Q: The target is a DUF5675 domain-containing protein from Bacteroidota: MVVVLNRSYFPEGTQGFLEWNGILVCYTIELPWLENQRRISCIPEGEYVLQKRFSPKFKWHLHLQNVPGRDFILIHPANDATKELLGCIAPLTIQTGIGKGSGSRKALEKLKAIVYKALANNEEVKIRIQSKKIVL

The starting nanobody, numbered sequentially along its chain, is: EVQVVESGGGLVQPGGSLRLSCAASGFPPSGRVLVFGWYRQAPGNQHERVAIIVDDGKAYYPDSVKGRFTISRDNAKNTGYLQMNSLKSEDTAVYYCAALIYGRYRTFYWGQGTQVTVSS

Co-folded model of the target and the binder:
Amino acid sequence: MVVVLNRSYFPEGTQGFLEWNGILVCYTIELPWLENQRRISCIPEGEYVLQKRFSPKFKWHLHLQNVPGRDFILIHPANDATKELLGCIAPLTIQTGIGKGSGSRKALEKLKAIVYKALANNEEVKIRIQSKKIVL
Amino acid sequence: EVQVVESGGGLVQPGGSLRLSCAASGFPPSGRVLVFGWYRQAPGNQHERVAIIVDDGKAYYPDSVKGRFTISRDNAKNTGYLQMNSLKSEDTAVYYCAALIYGRYRTFYWGQGTQVTVSS
């Protein structure tokens, strides 16, 4: 199973949308691309394996595996990338500005419903992160 | 109130040099500038990032300016600099400084822009 994150890069943040089988699942926000620098940049484009993860702060969420030069890159709830993210991906129901939005917990539940079902069936799940500009 | 102010723009002949300055001020004493960045926009074009420098001194450039532009910073003055050498007509643009400032939150602040014109 592959979910596809299509990114658009802005100086203040990175916005995107997640699709599965061509169907929109949710929007996303991330930090701006600042050369993969820890705590200030979004992560490199590529494919990453997703796993389930639990923490008291975020409850059940998702963990990206083997991200170059980074640790604990998660998909977790957040509505403002520069205030709440250190390189993680936040799903959103509504985008309200560059790197900002609302309904992050609801969007995470939609994504989890697809991904956790596949993981429960022993299916490997990957996220493919790519640039939107190729859609011309 | 946090402010980011550029200076040093102007008119220069091809092959010439300019040095841009970016002064960040108005944030609490516990705050610091994590990243200085320089962006440019020519008429009819999108913004292009031309340099960033992180607080540990690492600097990054796109191929269009690599070897000609040098970003630096003076942390004591909270000021970033862009040394632009071997200027070409294609470098003509409004140049904007951006600063990612750490305080209670991390926030980008932008300057008003400074015009750089390279004309034969």

A: Every structure and binding outcome here comes from prediction, not from measurement.

Q: Does the first trial, Y60F in the binder's CDR2, compromise recognition of the target?

A: No, predicted recognition improves. Y60 rests against target E35 and hydrogen-bonds to Q37. Phenylalanine gives up that bond but lies against both residues, and binder V54 gains a contact with target I40. The hydroxyl may not repay the cost of shedding its water. This variant becomes the reference, the best design so far, on which the next trial builds.

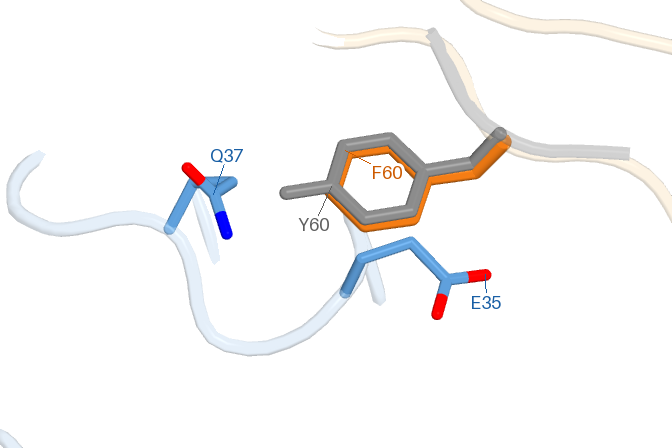
Y60F beside target E35 and Q37, with the old side chain gray, the new one orange and target residues blue. In every panel, a dashed line is a polar contact in that particular model; some don't hold up in repeat predictions, and the text doesn't count them.

Q: Would you classify binding after I52V, also in CDR2, as increased, decreased or unchanged?

A: Essentially unchanged in the prediction. I52 sits against target L34, which the shorter valine only grazes. That loosening seems to cost little, and the reference keeps I52.

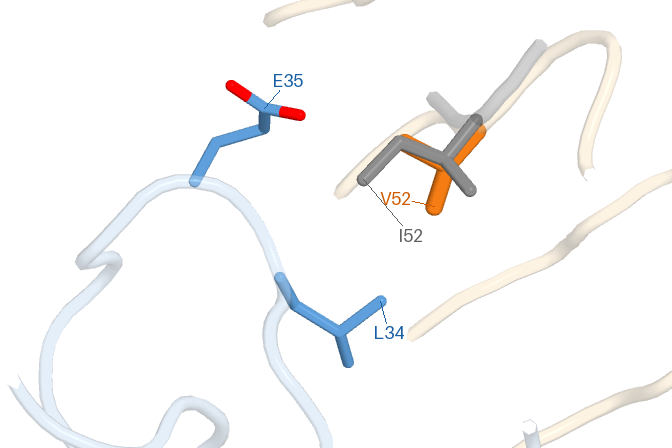
I52V with target L34 and E35.

Q: How does predicted affinity change with R106Y in CDR3?

A: It falls sharply. R106 hydrogen-bonds to the target backbone at R39, T82 and L85. Tyrosine trades those bonds for packing against target I40 and L86. Elsewhere, binder I52 gains contact with target E35, while binder V54 loses target I40. A ring with one hydroxyl probably cannot replace arginine's spread of hydrogen-bond donors, and R106 stays.

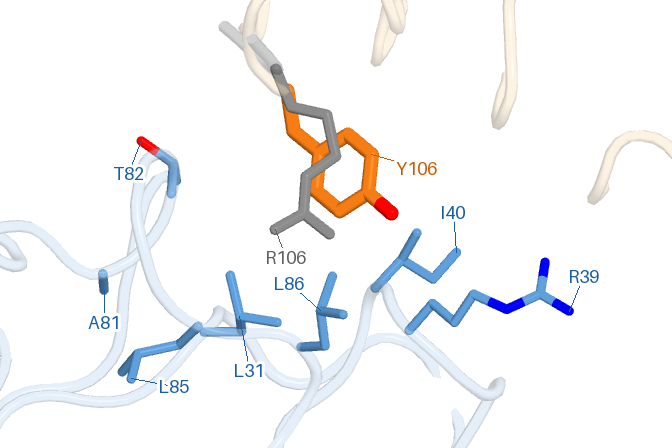
R106Y among target R39, I40, T82, L85 and L86.

Q: Is F108W in CDR3 bad news for binding?

A: No, good news: predicted binding rises. In the reference, F108 contacts target E12, P32 and T82, whereas tryptophan settles against E12 and L34. The larger ring plausibly gains by reaching that leucine's hydrophobic surface. W108 joins F60 in the reference.

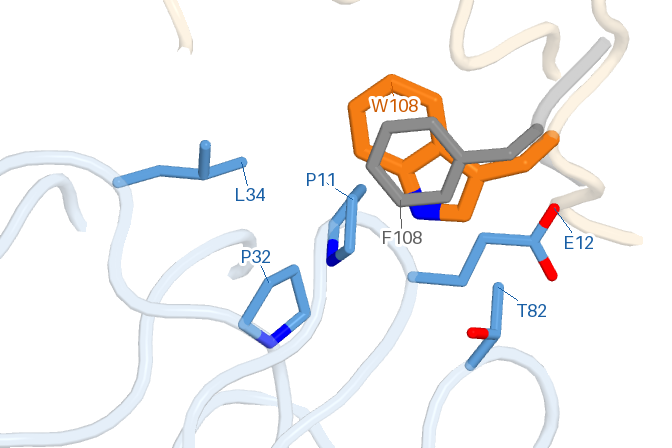
F108W with target P11, E12, P32, L34 and T82.

Q: Does F60E weaken or strengthen binding?

A: It greatly weakens predicted binding. F60 lies against target E35 and Q37, but the glutamate variant cannot be placed reliably on the target, so its contacts are unknown. Losing the ring is a likely cause, and repulsion from E35 could add to it. F60 stays.

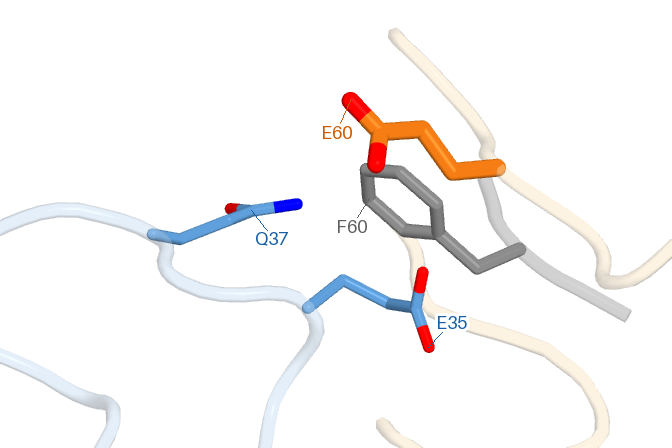
F60E with target E35 and Q37.

Q: Is L100H in CDR3 an upgrade over the reference?

A: No, it is predicted to be a steep downgrade. L100 makes a hydrophobic contact with target I40, and with histidine no dependable binding arrangement emerges. A polar ring is presumably a poor partner for isoleucine. The reference keeps L100.

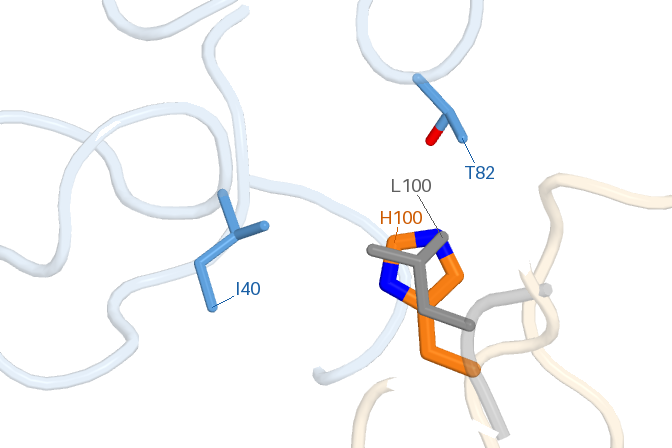
L100H with target I40 and T82.

Q: Does K58H in CDR2 compromise recognition?

A: Yes, modelled recognition is compromised. K58 only brushes target Q37, and histidine makes no lasting contact with the target. So faint a contact does not readily explain the decline, but K58 is retained.

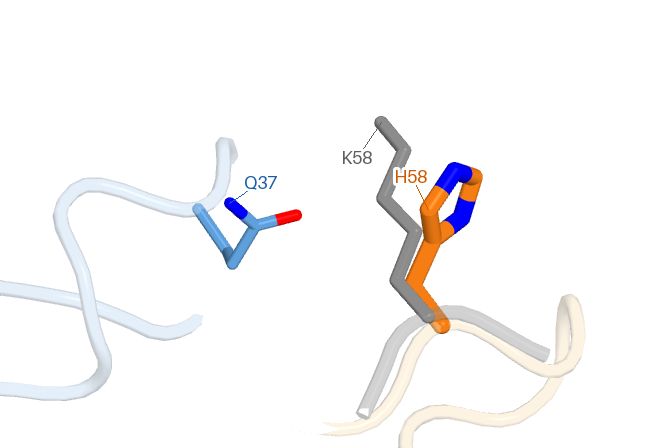
K58H with target Q37.

Q: Is binding increased, decreased or unchanged by Y105F in CDR3?

A: Predicted binding is about unchanged. Either ring leans on target K83, which suggests that the hydroxyl adds little there. Y105 remains in the reference.

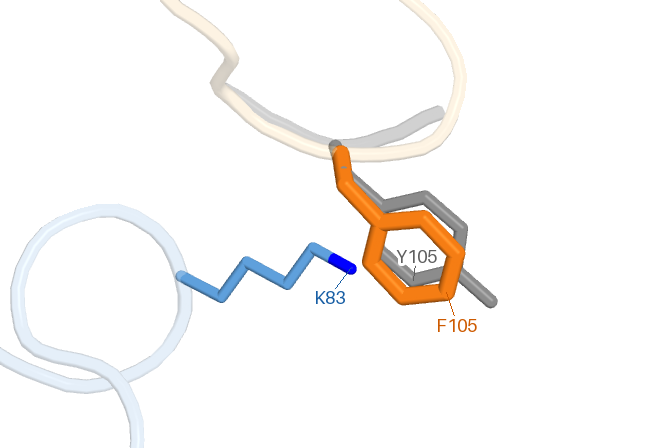
Y105F with target K83.

Q: Describe the change in predicted affinity from R106M.

A: Predicted affinity drops a long way. Arginine's bonds to the backbone of target R39, T82 and L85 disappear, and methionine merely skims those residues and I40. It is long and flexible, but its side chain donates no hydrogen bonds, so reach alone appears insufficient. R106 is kept.

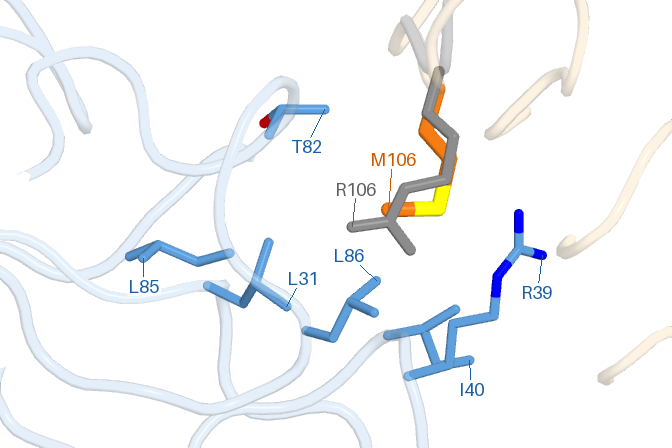
R106M among target R39, I40, T82 and L85.

Q: Is T107R, next door in CDR3, bad news for binding?

A: No, binding is predicted to rise. Threonine and arginine both make only glancing contact with target T82, so the contacts do not explain the gain. The reference now carries R107 along with F60 and W108.

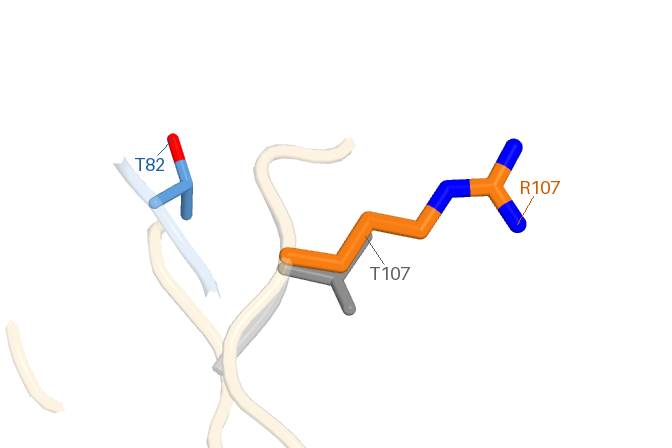
T107R with target T82.

Q: Does F60Y, restoring the starting residue, weaken or strengthen binding?

A: It weakens computed binding. Tyrosine keeps phenylalanine's packing against target E35 and Q37 and adds a hydrogen bond to Q37, yet it fares worse. This agrees with the first trial: an extra hydrogen bond need not be a net gain, perhaps because both partners could bond to water instead. F60 stays.

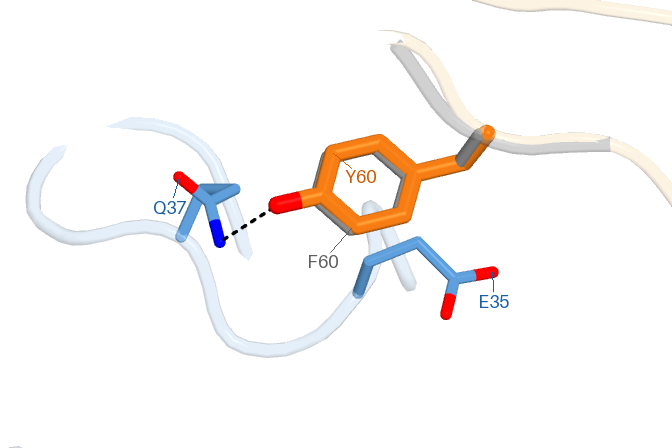
F60Y with target E35 and Q37.

Q: Is F60K an upgrade over the reference?

A: No, the prediction is a large downgrade. The ring that covers target E35 and Q37 is gone, and the modelled complex is too uncertain to assign new contacts. Lysine might look like a partner for E35, but opposite charge apparently cannot make up for lost packing. The substitution is dropped.

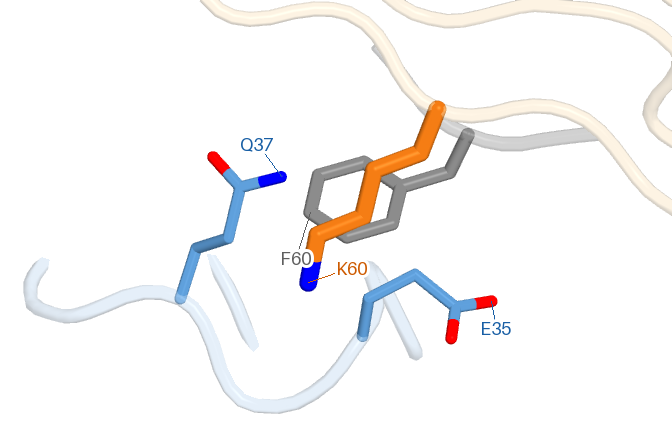
F60K with target E35 and Q37.

Q: Does Y102K in CDR3 compromise recognition?

A: No, predicted recognition is practically unaffected. Neither side chain holds a consistent contact with the target, which may be why such a different residue is tolerated. The reference keeps Y102.

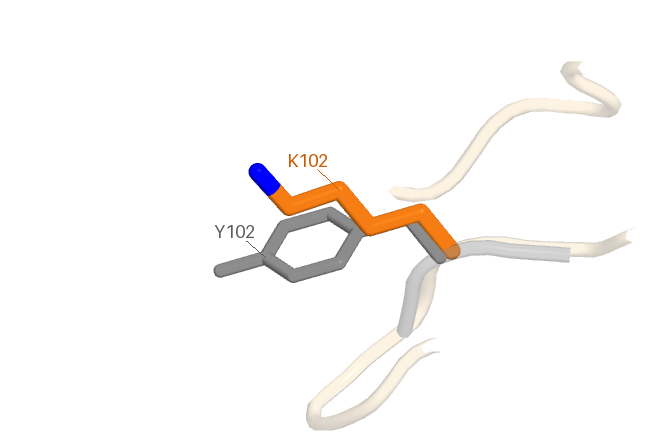
Y102K, with no target residue near enough to be drawn.

Q: How would you classify binding after F60R: increased, decreased or unchanged?

A: Greatly decreased, by prediction. Phenylalanine's fit against target E35 and Q37 gives way to a complex with no trustworthy geometry. Glutamate, lysine and arginine all fare badly here, which suggests a need for an uncharged ring rather than either charge. F60 remains.

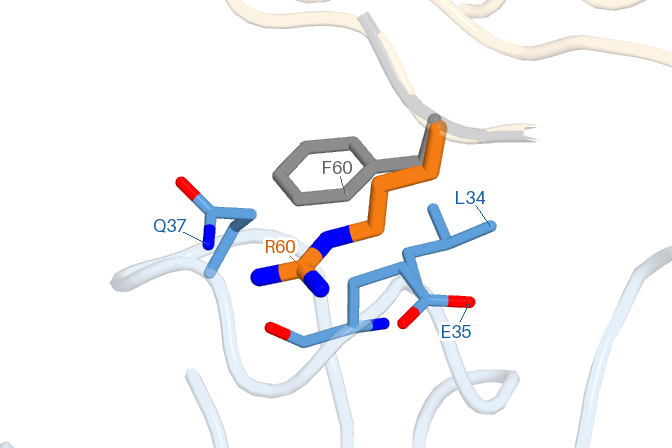
F60R laid onto the reference's pose, with target L34, E35 and Q37.

Q: What happens to predicted affinity with R106N?

A: It falls steeply. In place of arginine's bonds to the backbone of target R39, T82 and L85, asparagine has only marginal contact with target T82 and K83. It can donate hydrogen bonds, but it is neutral and probably too short. Taken with tyrosine and methionine, this suggests the site needs arginine's combination of reach, donors and charge. R106 stays.

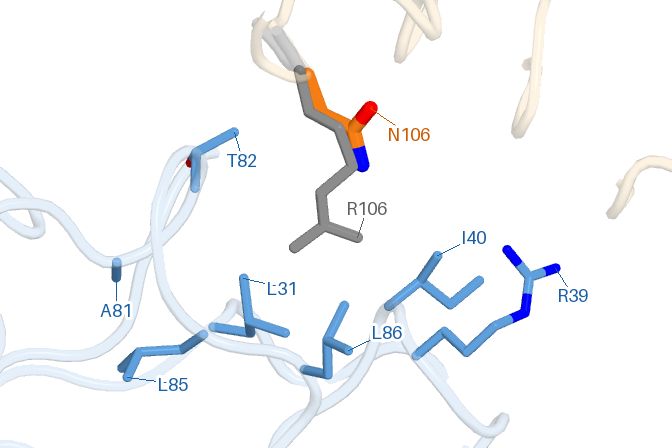
R106N among target R39, I40, T82 and L85.

Q: Is Y105F bad news for binding now that the reference carries R107?

A: No, it is neutral news, with predicted binding about level. Both rings again rest on target K83, so the hydroxyl looks dispensable in this background too. The reference is unchanged.

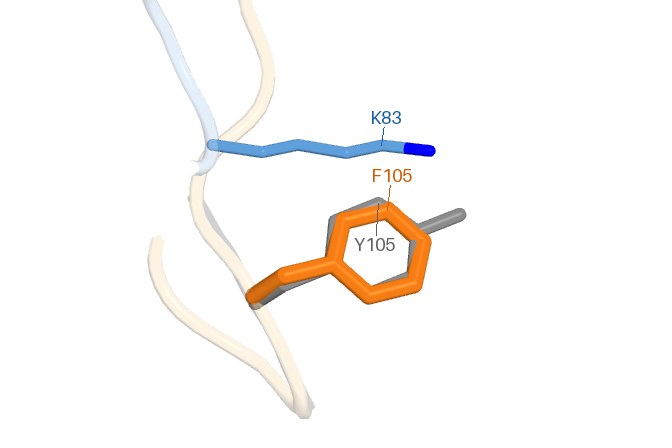
Y105F beside target K83.

Q: Which design is best overall?

A: The one carrying Y60F, F108W and T107R, which is predicted to bind far better than the start and has a confidently modelled interface. Its sequence is: EVQVVESGGGLVQPGGSLRLSCAASGFPPSGRVLVFGWYRQAPGNQHERVAIIVDDGKAFYPDSVKGRFTISRDNAKNTGYLQMNSLKSEDTAVYYCAALIYGRYRRWYWGQGTQVTVSS

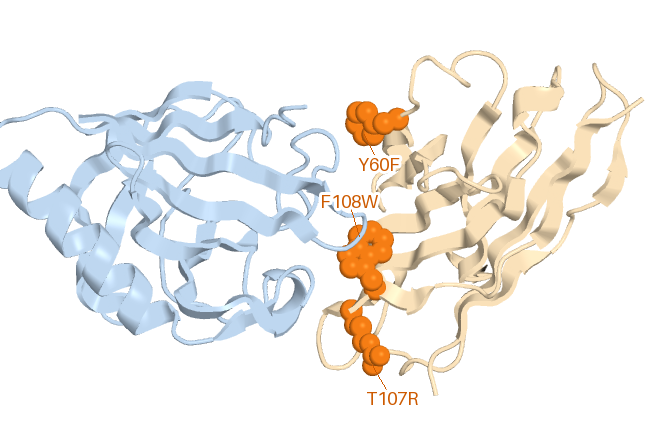
The whole final complex, with the target pale blue, the binder pale orange and the side chains that differ from the start as orange spheres.

Q: What does this target want from a binder?

A: The predictions favor arginine at binder position 106, bonding to the backbone of target R39, T82 and L85, together with well-placed hydrophobic side chains. Those are phenylalanine at 60 against target E35 and Q37, leucine at 100 against target I40, and tryptophan at 108, which meets target E12, P32 and L34 in the final model. They also favor binder R107 and K58, for reasons the contacts leave unclear.

The binder's framework takes part as well, although no trial tests it: Y39 and W110 rest on target P11, W110 hydrogen-bonds to target E12, and R49 forms a salt bridge with target E35 and bonds to the backbone of target W33. There is room for valine at binder position 52, lysine at 102 and phenylalanine at 105. The predictions argue against replacing R106, putting histidine at 100 or 58, or placing a hydroxyl or, above all, a charge at 60, even though the target residues facing that position are polar.